Biochemist: Which surface of the target, a bacterial dinitrogenase iron-molybdenum cofactor biosynthesis protein, does this nanobody cover?

The target sequence is: MLIGISIRGDHLDAPVDLRLGRAQMFLLVDSDTEQFKTLDPGAGQIQHGAGIQTAQMLLKAGVKAVISGDCGPKAFQVFQAAQVPLYSVTGGTAREALAAWRRQELPVIGQPGGMGHA

The starting nanobody is: QVQLQESGGGLVQAGGSLTLSCAVSGLTVSTTDMGWFRQAPGKEREFVAAIESSGGSTYYTDSVKGRFTISRDNAKNTVFLQMNSLKPEDTAVYYCAADRIRGSGFTSSEVFYGYWGQGTQVTVSS

Backbone model:
């Protein structure tokens, strides 16, 4: 399935960016083959609604799950309406995050803004 | 509305050639990563060939390298697959596909392709 991971860089070994709505880049990865593309959200060029626009871009790209560190309330509502789960990490690389997701070790973000540590 | 329509399939003897066409509407072929996939009976759909929108770089699965050529005609908004030296193992339904992700980098994974044609049958007799 197609997974979106917020990163700082352009590869599986890039560090995860813990900010979904302001992430530098997303890695779009096939969880079965680990083939990937990068998606530049353009969030640094947008003063308002960056999280919503990023969420809409990821949904249009066809992601079935997203891995990040935190998610603002407006972006969360977009993903919730589309039934796309958000998973939380505290650091590491995209490769490590994908491996942890495969092992079902990542907590699902169940509420906006307040539950990233659960 | 995005529509992809394949044509040019049929029955051919081993060693023969076919040209598949994919007429595209609702998107611009010159700015879209385009690909061909195939599905043999009882098998999963597999990558055959792709052409990148940027720079026109082409990619092929190993079993078709040197035999198949992907190309496009931007004026006709059409993608082609020239298939030479056909073998019985090339027998499959061939699908044209378009990438809906405007990210960078090539992949052979079908999960990145959001638009698909109905497919055209290619049958290679031994």
């Amino acid at each position: 399935m197609l997974i979106g991971i917020s990163i700082r860089g352009d590869h599986l070994d890039a560090p995860v960016d813990l900010r979904l709505g302001r992430a530098q880049m997303f890695l779009l990865v096939d969880s079965d083959t680990e083939q990937f593309k990068t998606l530049d959200p353009g969030a640094g060029q947008i003063q308002h609604g960056a999280g919503i626009q990023t969420a809409q871009m990821l949904l249009k790209a066809g992601v079935k799950a997203v891995i990040s560190g935190d998610c603002g309330p407006k972006a969360f509502q977009v993903f919730q309406a589309a039934q796309v789960p958000l998973y939380s990490v505290t650091g590491g690389t995209a490769r490590e995050a994908l491996a942890a997701w495969r092992r079902q070790e990542l907590p699902v973000i169940g509420q906006p803004g307040g539950m990233g540590h659960a | 509305q995005v529509q992809l329509q394949e044509s040019g399939g049929g029955l051919v003897q081993a060693g023969g050639s076919l040209t598949l066409s994919c007429a595209v509407s609702g998107l611009t072929v010159s700015t879209t990563d385009m690909g061909w996939f195939r599905q043999a009976p009882g098998k999963e759909r597999e990558f055959v060939a792709a052409i990148e929108s940027s720079g026109g770089s082409t990619y092929y699965t190993d079993s078709v390298k040197g035999r198949f050529t992907i190309s496009r005609d931007n004026a006709k908004n059409t993608v082609f697959l020239q298939m030479n030296s056909l073998k019985p193992e090339d027998t499959a339904v061939y699908y044209c596909a378009a990438d809906r992700i405007r990210g960078s980098g090539f992949t052979s994974s079908e999960v990145f392709y959001g638009y698909w044609g109905q497919g055209t049958q290619v049958t290679v007799s031994s």

Structural biologist: It covers several strands and a neighboring helix, mostly with its CDR3 loop. The strands present the target's hydrophobic Leu2 and Leu28, acidic Asp30, and a stretch from Gln35 to Leu39 that includes Lys37; the helix supplies Lys60 and Ala61. All the structures and binding outcomes here are predicted, not measured. Numbering is sequential along each chain and follows no antibody scheme.

Biochemist: Taking the starting nanobody as the template, what does valine 111 to arginine do?

Structural biologist: Val111, in CDR3, rests against the target's Leu2 and Asp30. The substitution is expected to hurt, and the variant has no reliable bound position. Arginine could in principle pair with Asp30, but is probably too long and polar beside Leu2.

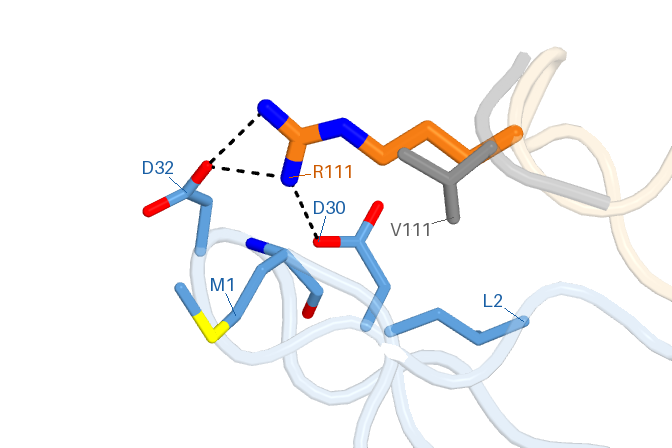
Valine 111 to arginine, with the old side chain gray, the new one orange, and target Met1, Leu2, Asp30 and Asp32 blue. Each close-up shows one of several predicted models, with close polar atoms joined by dashes; the text follows the consensus of the predictions, so the two can differ.

Biochemist: And valine 111 to histidine, facing the same Leu2 and Asp30?

Structural biologist: Predicted affinity decreases, again without a dependable placement. A polar ring may be a poor replacement for a compact hydrophobic group, so valine stays.

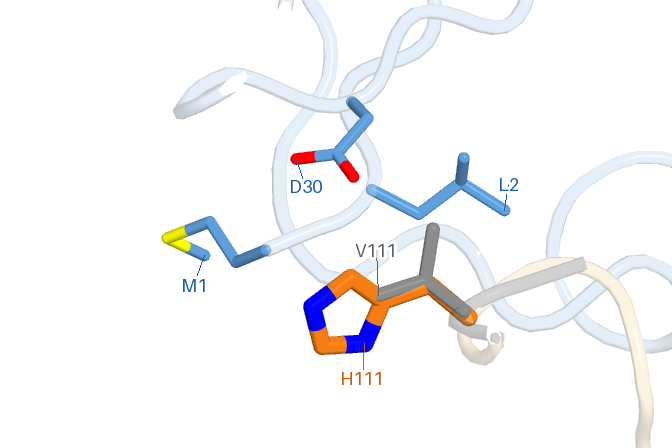
Valine 111 to histidine, beside target Met1, Leu2 and Asp30.

Biochemist: What about aspartate 99 to glutamate?

Structural biologist: Asp99, in CDR3, lies against the target's Lys37 and forms a salt bridge with it. The variant comes out far ahead in the prediction and becomes the template. Glu99 makes the same kinds of contact, while the binder's Ile101 loses touch with target Leu28. The extra methylene may let the charges meet with less strain.

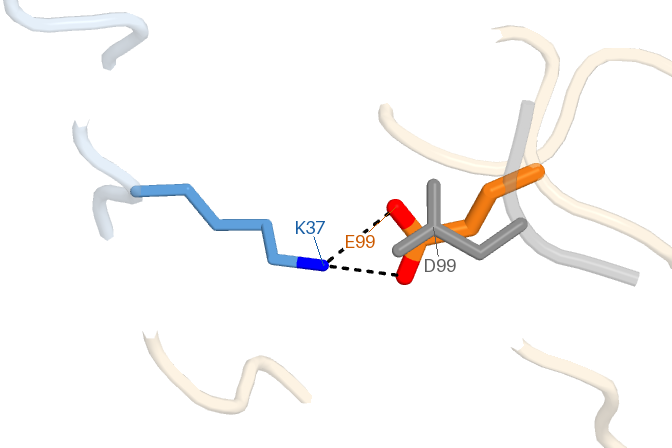
Aspartate 99 to glutamate, with target Lys37.

Biochemist: How does arginine 102 to phenylalanine fare?

Structural biologist: Arg102, in CDR3, only grazes the target's Leu39. The substitution is disfavored by the calculation and is dropped. Phe102 brushes Leu39 and Lys60, and the binder's Ile101 regains Leu28. Those contacts don't explain the decline, though the ring may be left largely exposed.

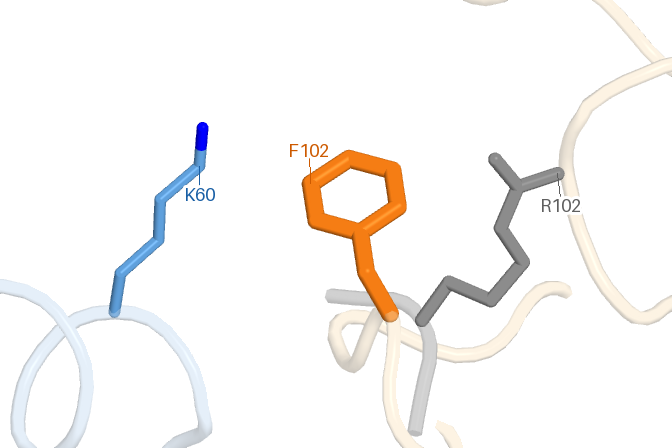
Arginine 102 to phenylalanine, near target Lys60.

Biochemist: And serine 104 to threonine?

Structural biologist: Ser104, in CDR3, shares a backbone-to-backbone hydrogen bond with the target's Thr38. Predicted affinity is essentially unchanged, and the template keeps serine. Thr104 makes the same bond, which presumably gains nothing from an added methyl group.

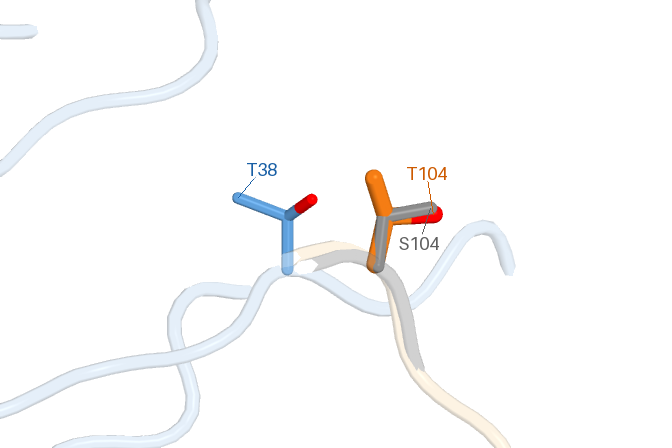
Serine 104 to threonine, with target Thr38.

Biochemist: What happens with isoleucine 101 to arginine?

Structural biologist: Ile101, in CDR3, nestles against the target's Leu39 and Ala61, where strand meets helix. This variant is much less likely to bind, by the model, and no credible complex emerges. That nonpolar patch probably cannot accommodate a long, charged side chain.

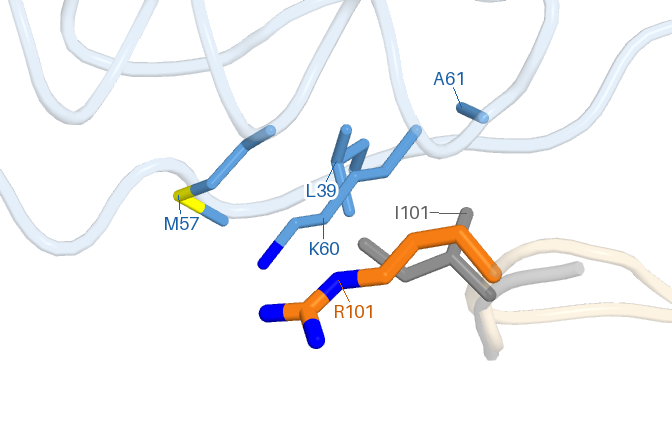
Isoleucine 101 to arginine, among target Leu39, Met57, Lys60 and Ala61.

Biochemist: What about serine 104 to lysine, at the backbone bond to target Thr38?

Structural biologist: That is expected to help, and Lys104 joins Glu99 in the template. The backbone bond persists and no new contact appears, so the reason is unclear. A longer-range electrostatic effect is one possibility.

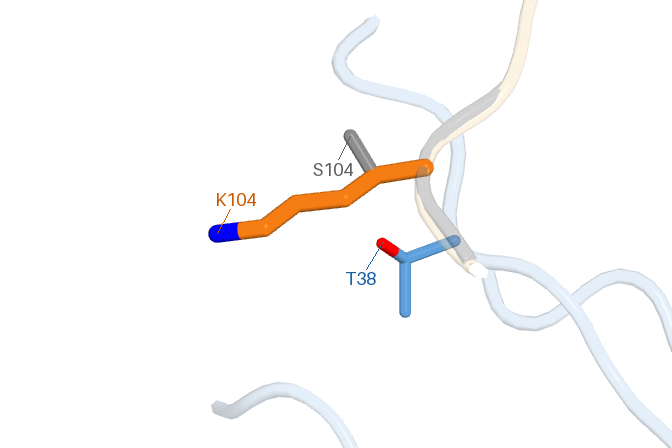
Serine 104 to lysine, with target Thr38.

Biochemist: And serine 108 to glycine?

Structural biologist: Ser108, in CDR3, hydrogen-bonds to the target's Gln35 through both backbone and side chain. The variant comes out behind in the prediction, so serine stays. Gly108 keeps only the backbone bond, and the binder's Phe112 loses contact with target Val29. The missing hydroxyl and a floppier loop are plausible causes.

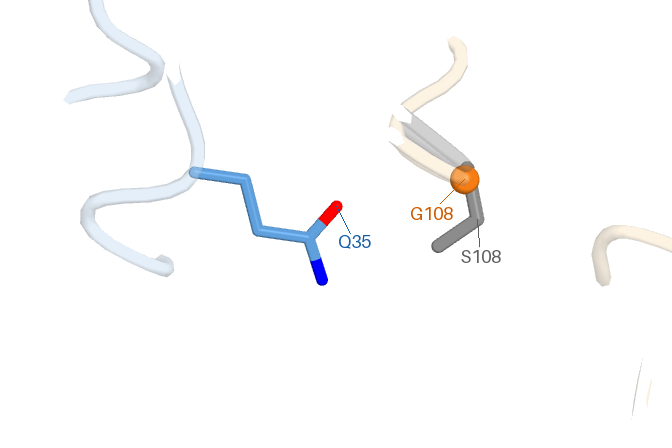
Serine 108 to glycine, beside target Gln35.

Biochemist: Suppose serine 109 to threonine comes together with valine 111 to isoleucine?

Structural biologist: In CDR3, Ser109 sits against the target's Asp30 and hydrogen-bonds to it, while Val111 meets Leu2 and Asp30. Predicted affinity decreases, and neither is kept. Those contacts survive, with Thr109 also reaching Gln35 and Ile111 reaching Met1. The binder's Thr107 gains Gln35 and Phe36, but Phe112 loses Val29. Added bulk may shift the loop, though neither substitution can be singled out.

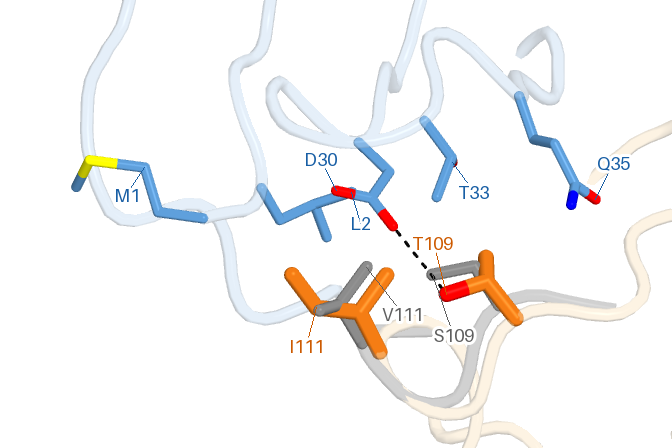
Serine 109 to threonine and valine 111 to isoleucine, with target Met1, Leu2, Asp30 and Gln35.

Biochemist: How about aspartate 33 to tryptophan with arginine 102 to serine?

Structural biologist: Asp33, in CDR1, forms a salt bridge with the target's Lys37, and Arg102 skims Leu39. The pair is favored by the calculation, and both enter the template. Trp33 only brushes Lys37, and Ser102 has no lasting target contact. The binder's Ile101 gains Lys60 and Thr107 gains Gln35 and Phe36, while Arg100 loses Ala61. The salt bridge may be dispensable because Glu99 still pairs with Lys37, but which substitution brings the gain is unresolved.

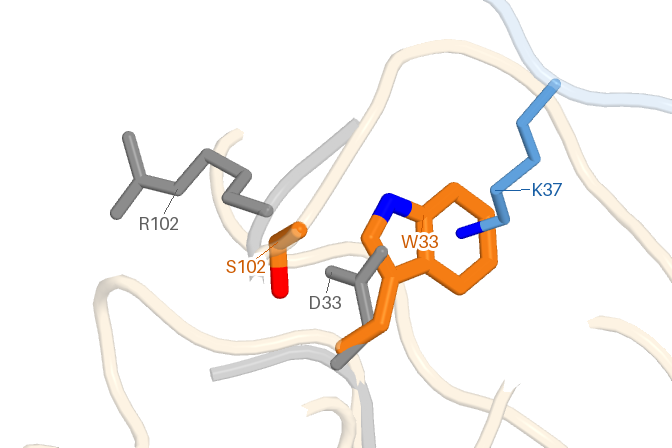
Aspartate 33 to tryptophan and arginine 102 to serine, with target Lys37.

Biochemist: What does phenylalanine 112 to alanine do?

Structural biologist: Phe112, in CDR3, lies across the target's strands, touching Leu2, Leu28, Val29, Asp30, Gln35, Phe36 and Lys37. Predicted affinity decreases sharply, and the nanobody cannot be placed with confidence. A methyl group presumably leaves most of this central site unfilled.

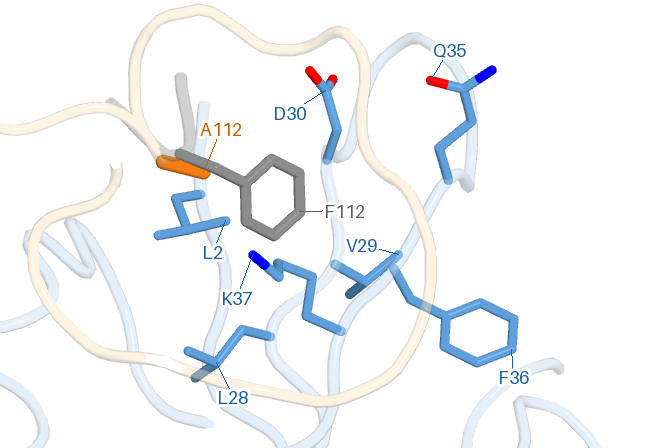
Phenylalanine 112 to alanine, among target Leu2, Leu28, Gln35 and Lys37.

Biochemist: And glycine 105 to aspartate with tyrosine 115 to isoleucine?

Structural biologist: Both are in CDR3, where the Gly105 backbone hydrogen-bonds to the target's Lys37 and Tyr115 just reaches Lys60. The pair is expected to hurt considerably. Asp105 keeps its bond, but Ile115 makes no stable contact, and the binder's Lys104 loses its backbone bond to Thr38. Ile101 trades target Leu39 for Met57, and Thr107 loses Phe36. Replacing glycine may distort the loop, although losing the tyrosine could also matter.

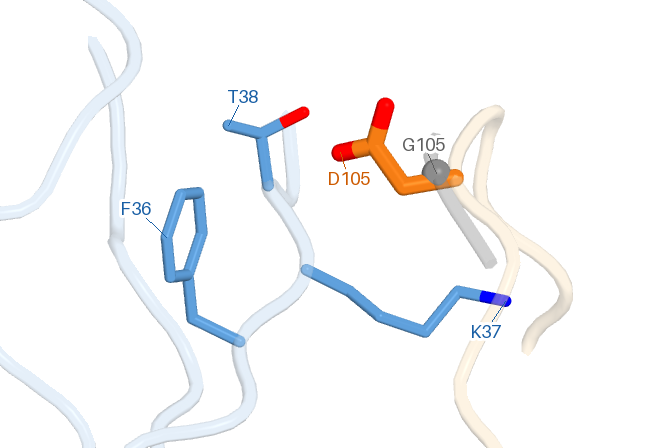
Glycine 105 to aspartate, beside target Phe36, Lys37 and Thr38.

Biochemist: What about phenylalanine 112 to glycine, where the ring spans the target's strands?

Structural biologist: That variant comes out far behind in the prediction, with no trustworthy binding arrangement. As with alanine, the likely cost is the hydrophobic surface that the ring buries. Phe112 stays.

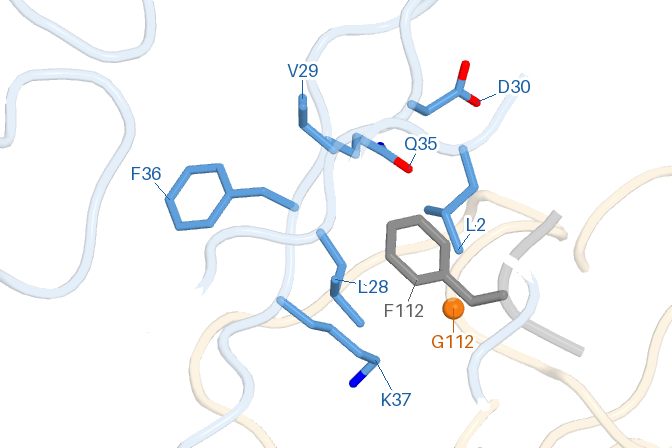
Phenylalanine 112 to glycine, among target Leu2, Leu28, Gln35 and Lys37.

Biochemist: How does glycine 105 to aspartate fare alongside threonine 107 to valine?

Structural biologist: Gly105 bonds to the target's Lys37, and its CDR3 neighbor Thr107 lies along Gln35, Phe36 and Lys37. The combination is strongly disfavored by the calculation. Asp105 retains the bond, but Val107 touches only Lys37. The binder's Arg100 shifts from Lys60 to Ala61 and Gly62, Ile101 loses Lys60, and Ser109 gains a backbone bond to Gln35. The bond from Lys104 to target Thr38 disappears in both Asp105 variants, which casts suspicion on the aspartate without isolating it.

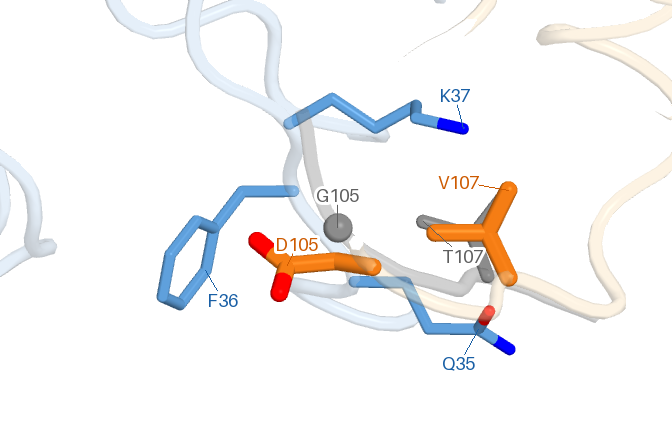
Threonine 107 to valine and glycine 105 to aspartate, along target Gln35, Phe36 and Lys37.

Biochemist: And serine 109 to methionine?

Structural biologist: Ser109 is tucked against the target's Asp30, its hydrogen-bond partner. The variant is far less likely to bind, by the model, and finds no well-defined position. Methionine lacks the hydroxyl and probably needs more room than is available.

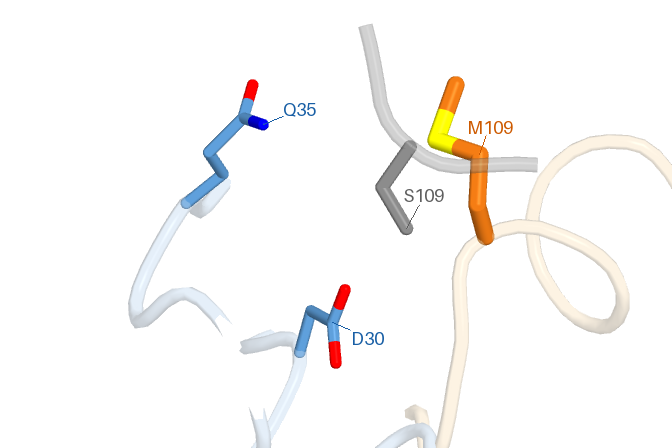
Serine 109 to methionine, overlaid on the template's pose, with target Asp30 and Gln35.

Biochemist: What happens with glycine 103 to aspartate plus valine 111 to aspartate?

Structural biologist: Gly103, in CDR3, lightly contacts the target's Lys37, Thr38 and Leu39, while Val111 leans on Leu2 and Asp30. Predicted affinity decreases steeply, and no reliable complex forms. Asp111 would plausibly repel Asp30, and Asp103 might crowd the strand, but their effects cannot be separated.

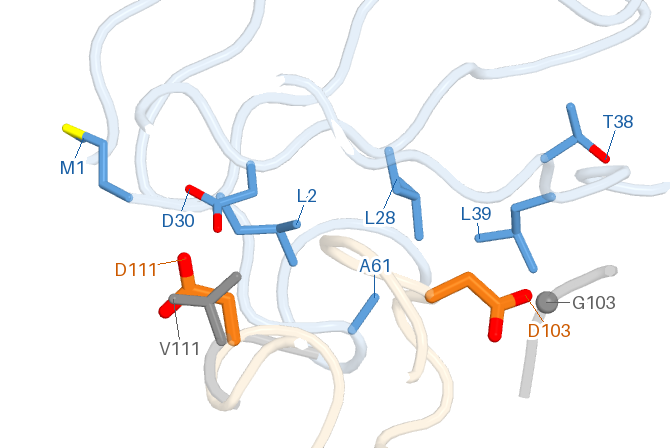
Glycine 103 to aspartate and valine 111 to aspartate, overlaid on the template's pose, with target Leu2, Asp30, Thr38 and Leu39.

Biochemist: What about serine 109 to tryptophan, at the hydrogen bond to target Asp30?

Structural biologist: It is expected to hurt badly, and the bound position is uncertain. As with methionine, this suggests a tight space suited to a small polar residue. The template is unchanged.

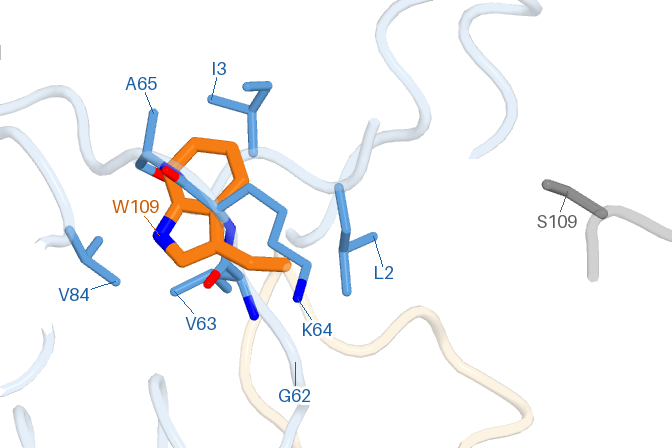
Serine 109 to tryptophan, overlaid on the template's pose, with target Leu2, Ile3, Val63 and Lys64.

Biochemist: And glycine 103 to glutamine with phenylalanine 112 to leucine?

Structural biologist: Gly103 skims the target from Lys37 to Leu39, and Phe112 makes its broad contact across the strands. The variant comes out far behind in the prediction. Gln103 meets Leu39, bonds through its backbone to Lys37, and hydrogen-bonds to the backbone of Asp40, but Leu112 reaches only Leu2 and Leu28. The binder's Lys104 loses its Thr38 bond, and Thr107 exchanges its close fit against Gln35 and Phe36 for a hydrogen bond to Gln35. The new bonds apparently cannot offset the smaller hydrophobic anchor, though glutamine may itself disturb the loop.

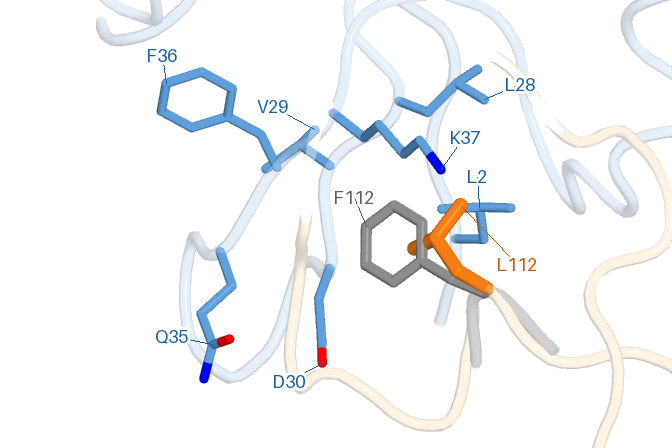
Phenylalanine 112 to leucine, among target Leu2, Leu28, Gln35 and Lys37.

Biochemist: Which design is best overall?

Structural biologist: It is the template carrying aspartate 33 to tryptophan, aspartate 99 to glutamate, arginine 102 to serine and serine 104 to lysine. It comes out far ahead of the starting nanobody in the prediction, with a confidently modelled interface.

Its sequence is: QVQLQESGGGLVQAGGSLTLSCAVSGLTVSTTWMGWFRQAPGKEREFVAAIESSGGSTYYTDSVKGRFTISRDNAKNTVFLQMNSLKPEDTAVYYCAAERISGKGFTSSEVFYGYWGQGTQVTVSS

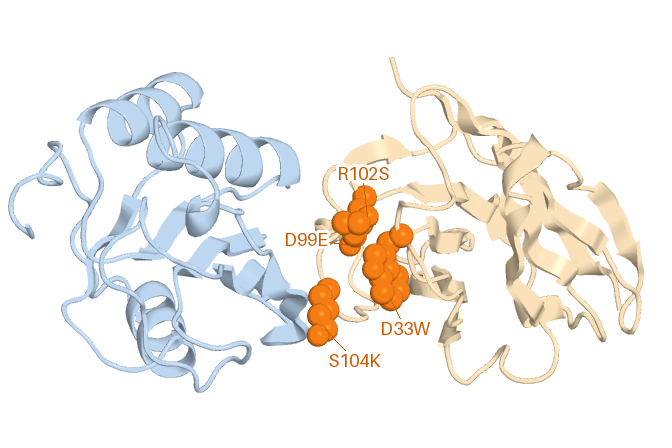
The whole final complex, with the target pale blue, the binder pale orange, and side chains that differ from the start as orange spheres.

Biochemist: So what does this target want from a binder?

Structural biologist: The predictions favor a CDR3 that combines hydrophobic anchors with hydrogen bonds along a strand. The anchors are an aromatic Phe112 across the target's strands, a compact Val111 beside Leu2, and an aliphatic Ile101 between Leu39 and the helix, where Arg100 also meets Lys60.

On the polar side, they favor glutamate over aspartate at binder position 99, facing the target's Lys37, and small hydroxyl side chains at 107 to 109, facing Gln35 and Asp30. The backbones of Lys104 and Gly105 bond to target Thr38 and Lys37, with lysine preferred to serine or threonine at 104. Trp33 and Ser102 are favored as a pair, despite making little contact.

The predictions argue against shrinking Phe112, enlarging Ser109, removing the Ser108 hydroxyl, placing phenylalanine at 102, or putting charged or bulky polar groups at 101 or 111. Keeping Gly103 and Gly105 also looks prudent, though that evidence comes only from paired substitutions.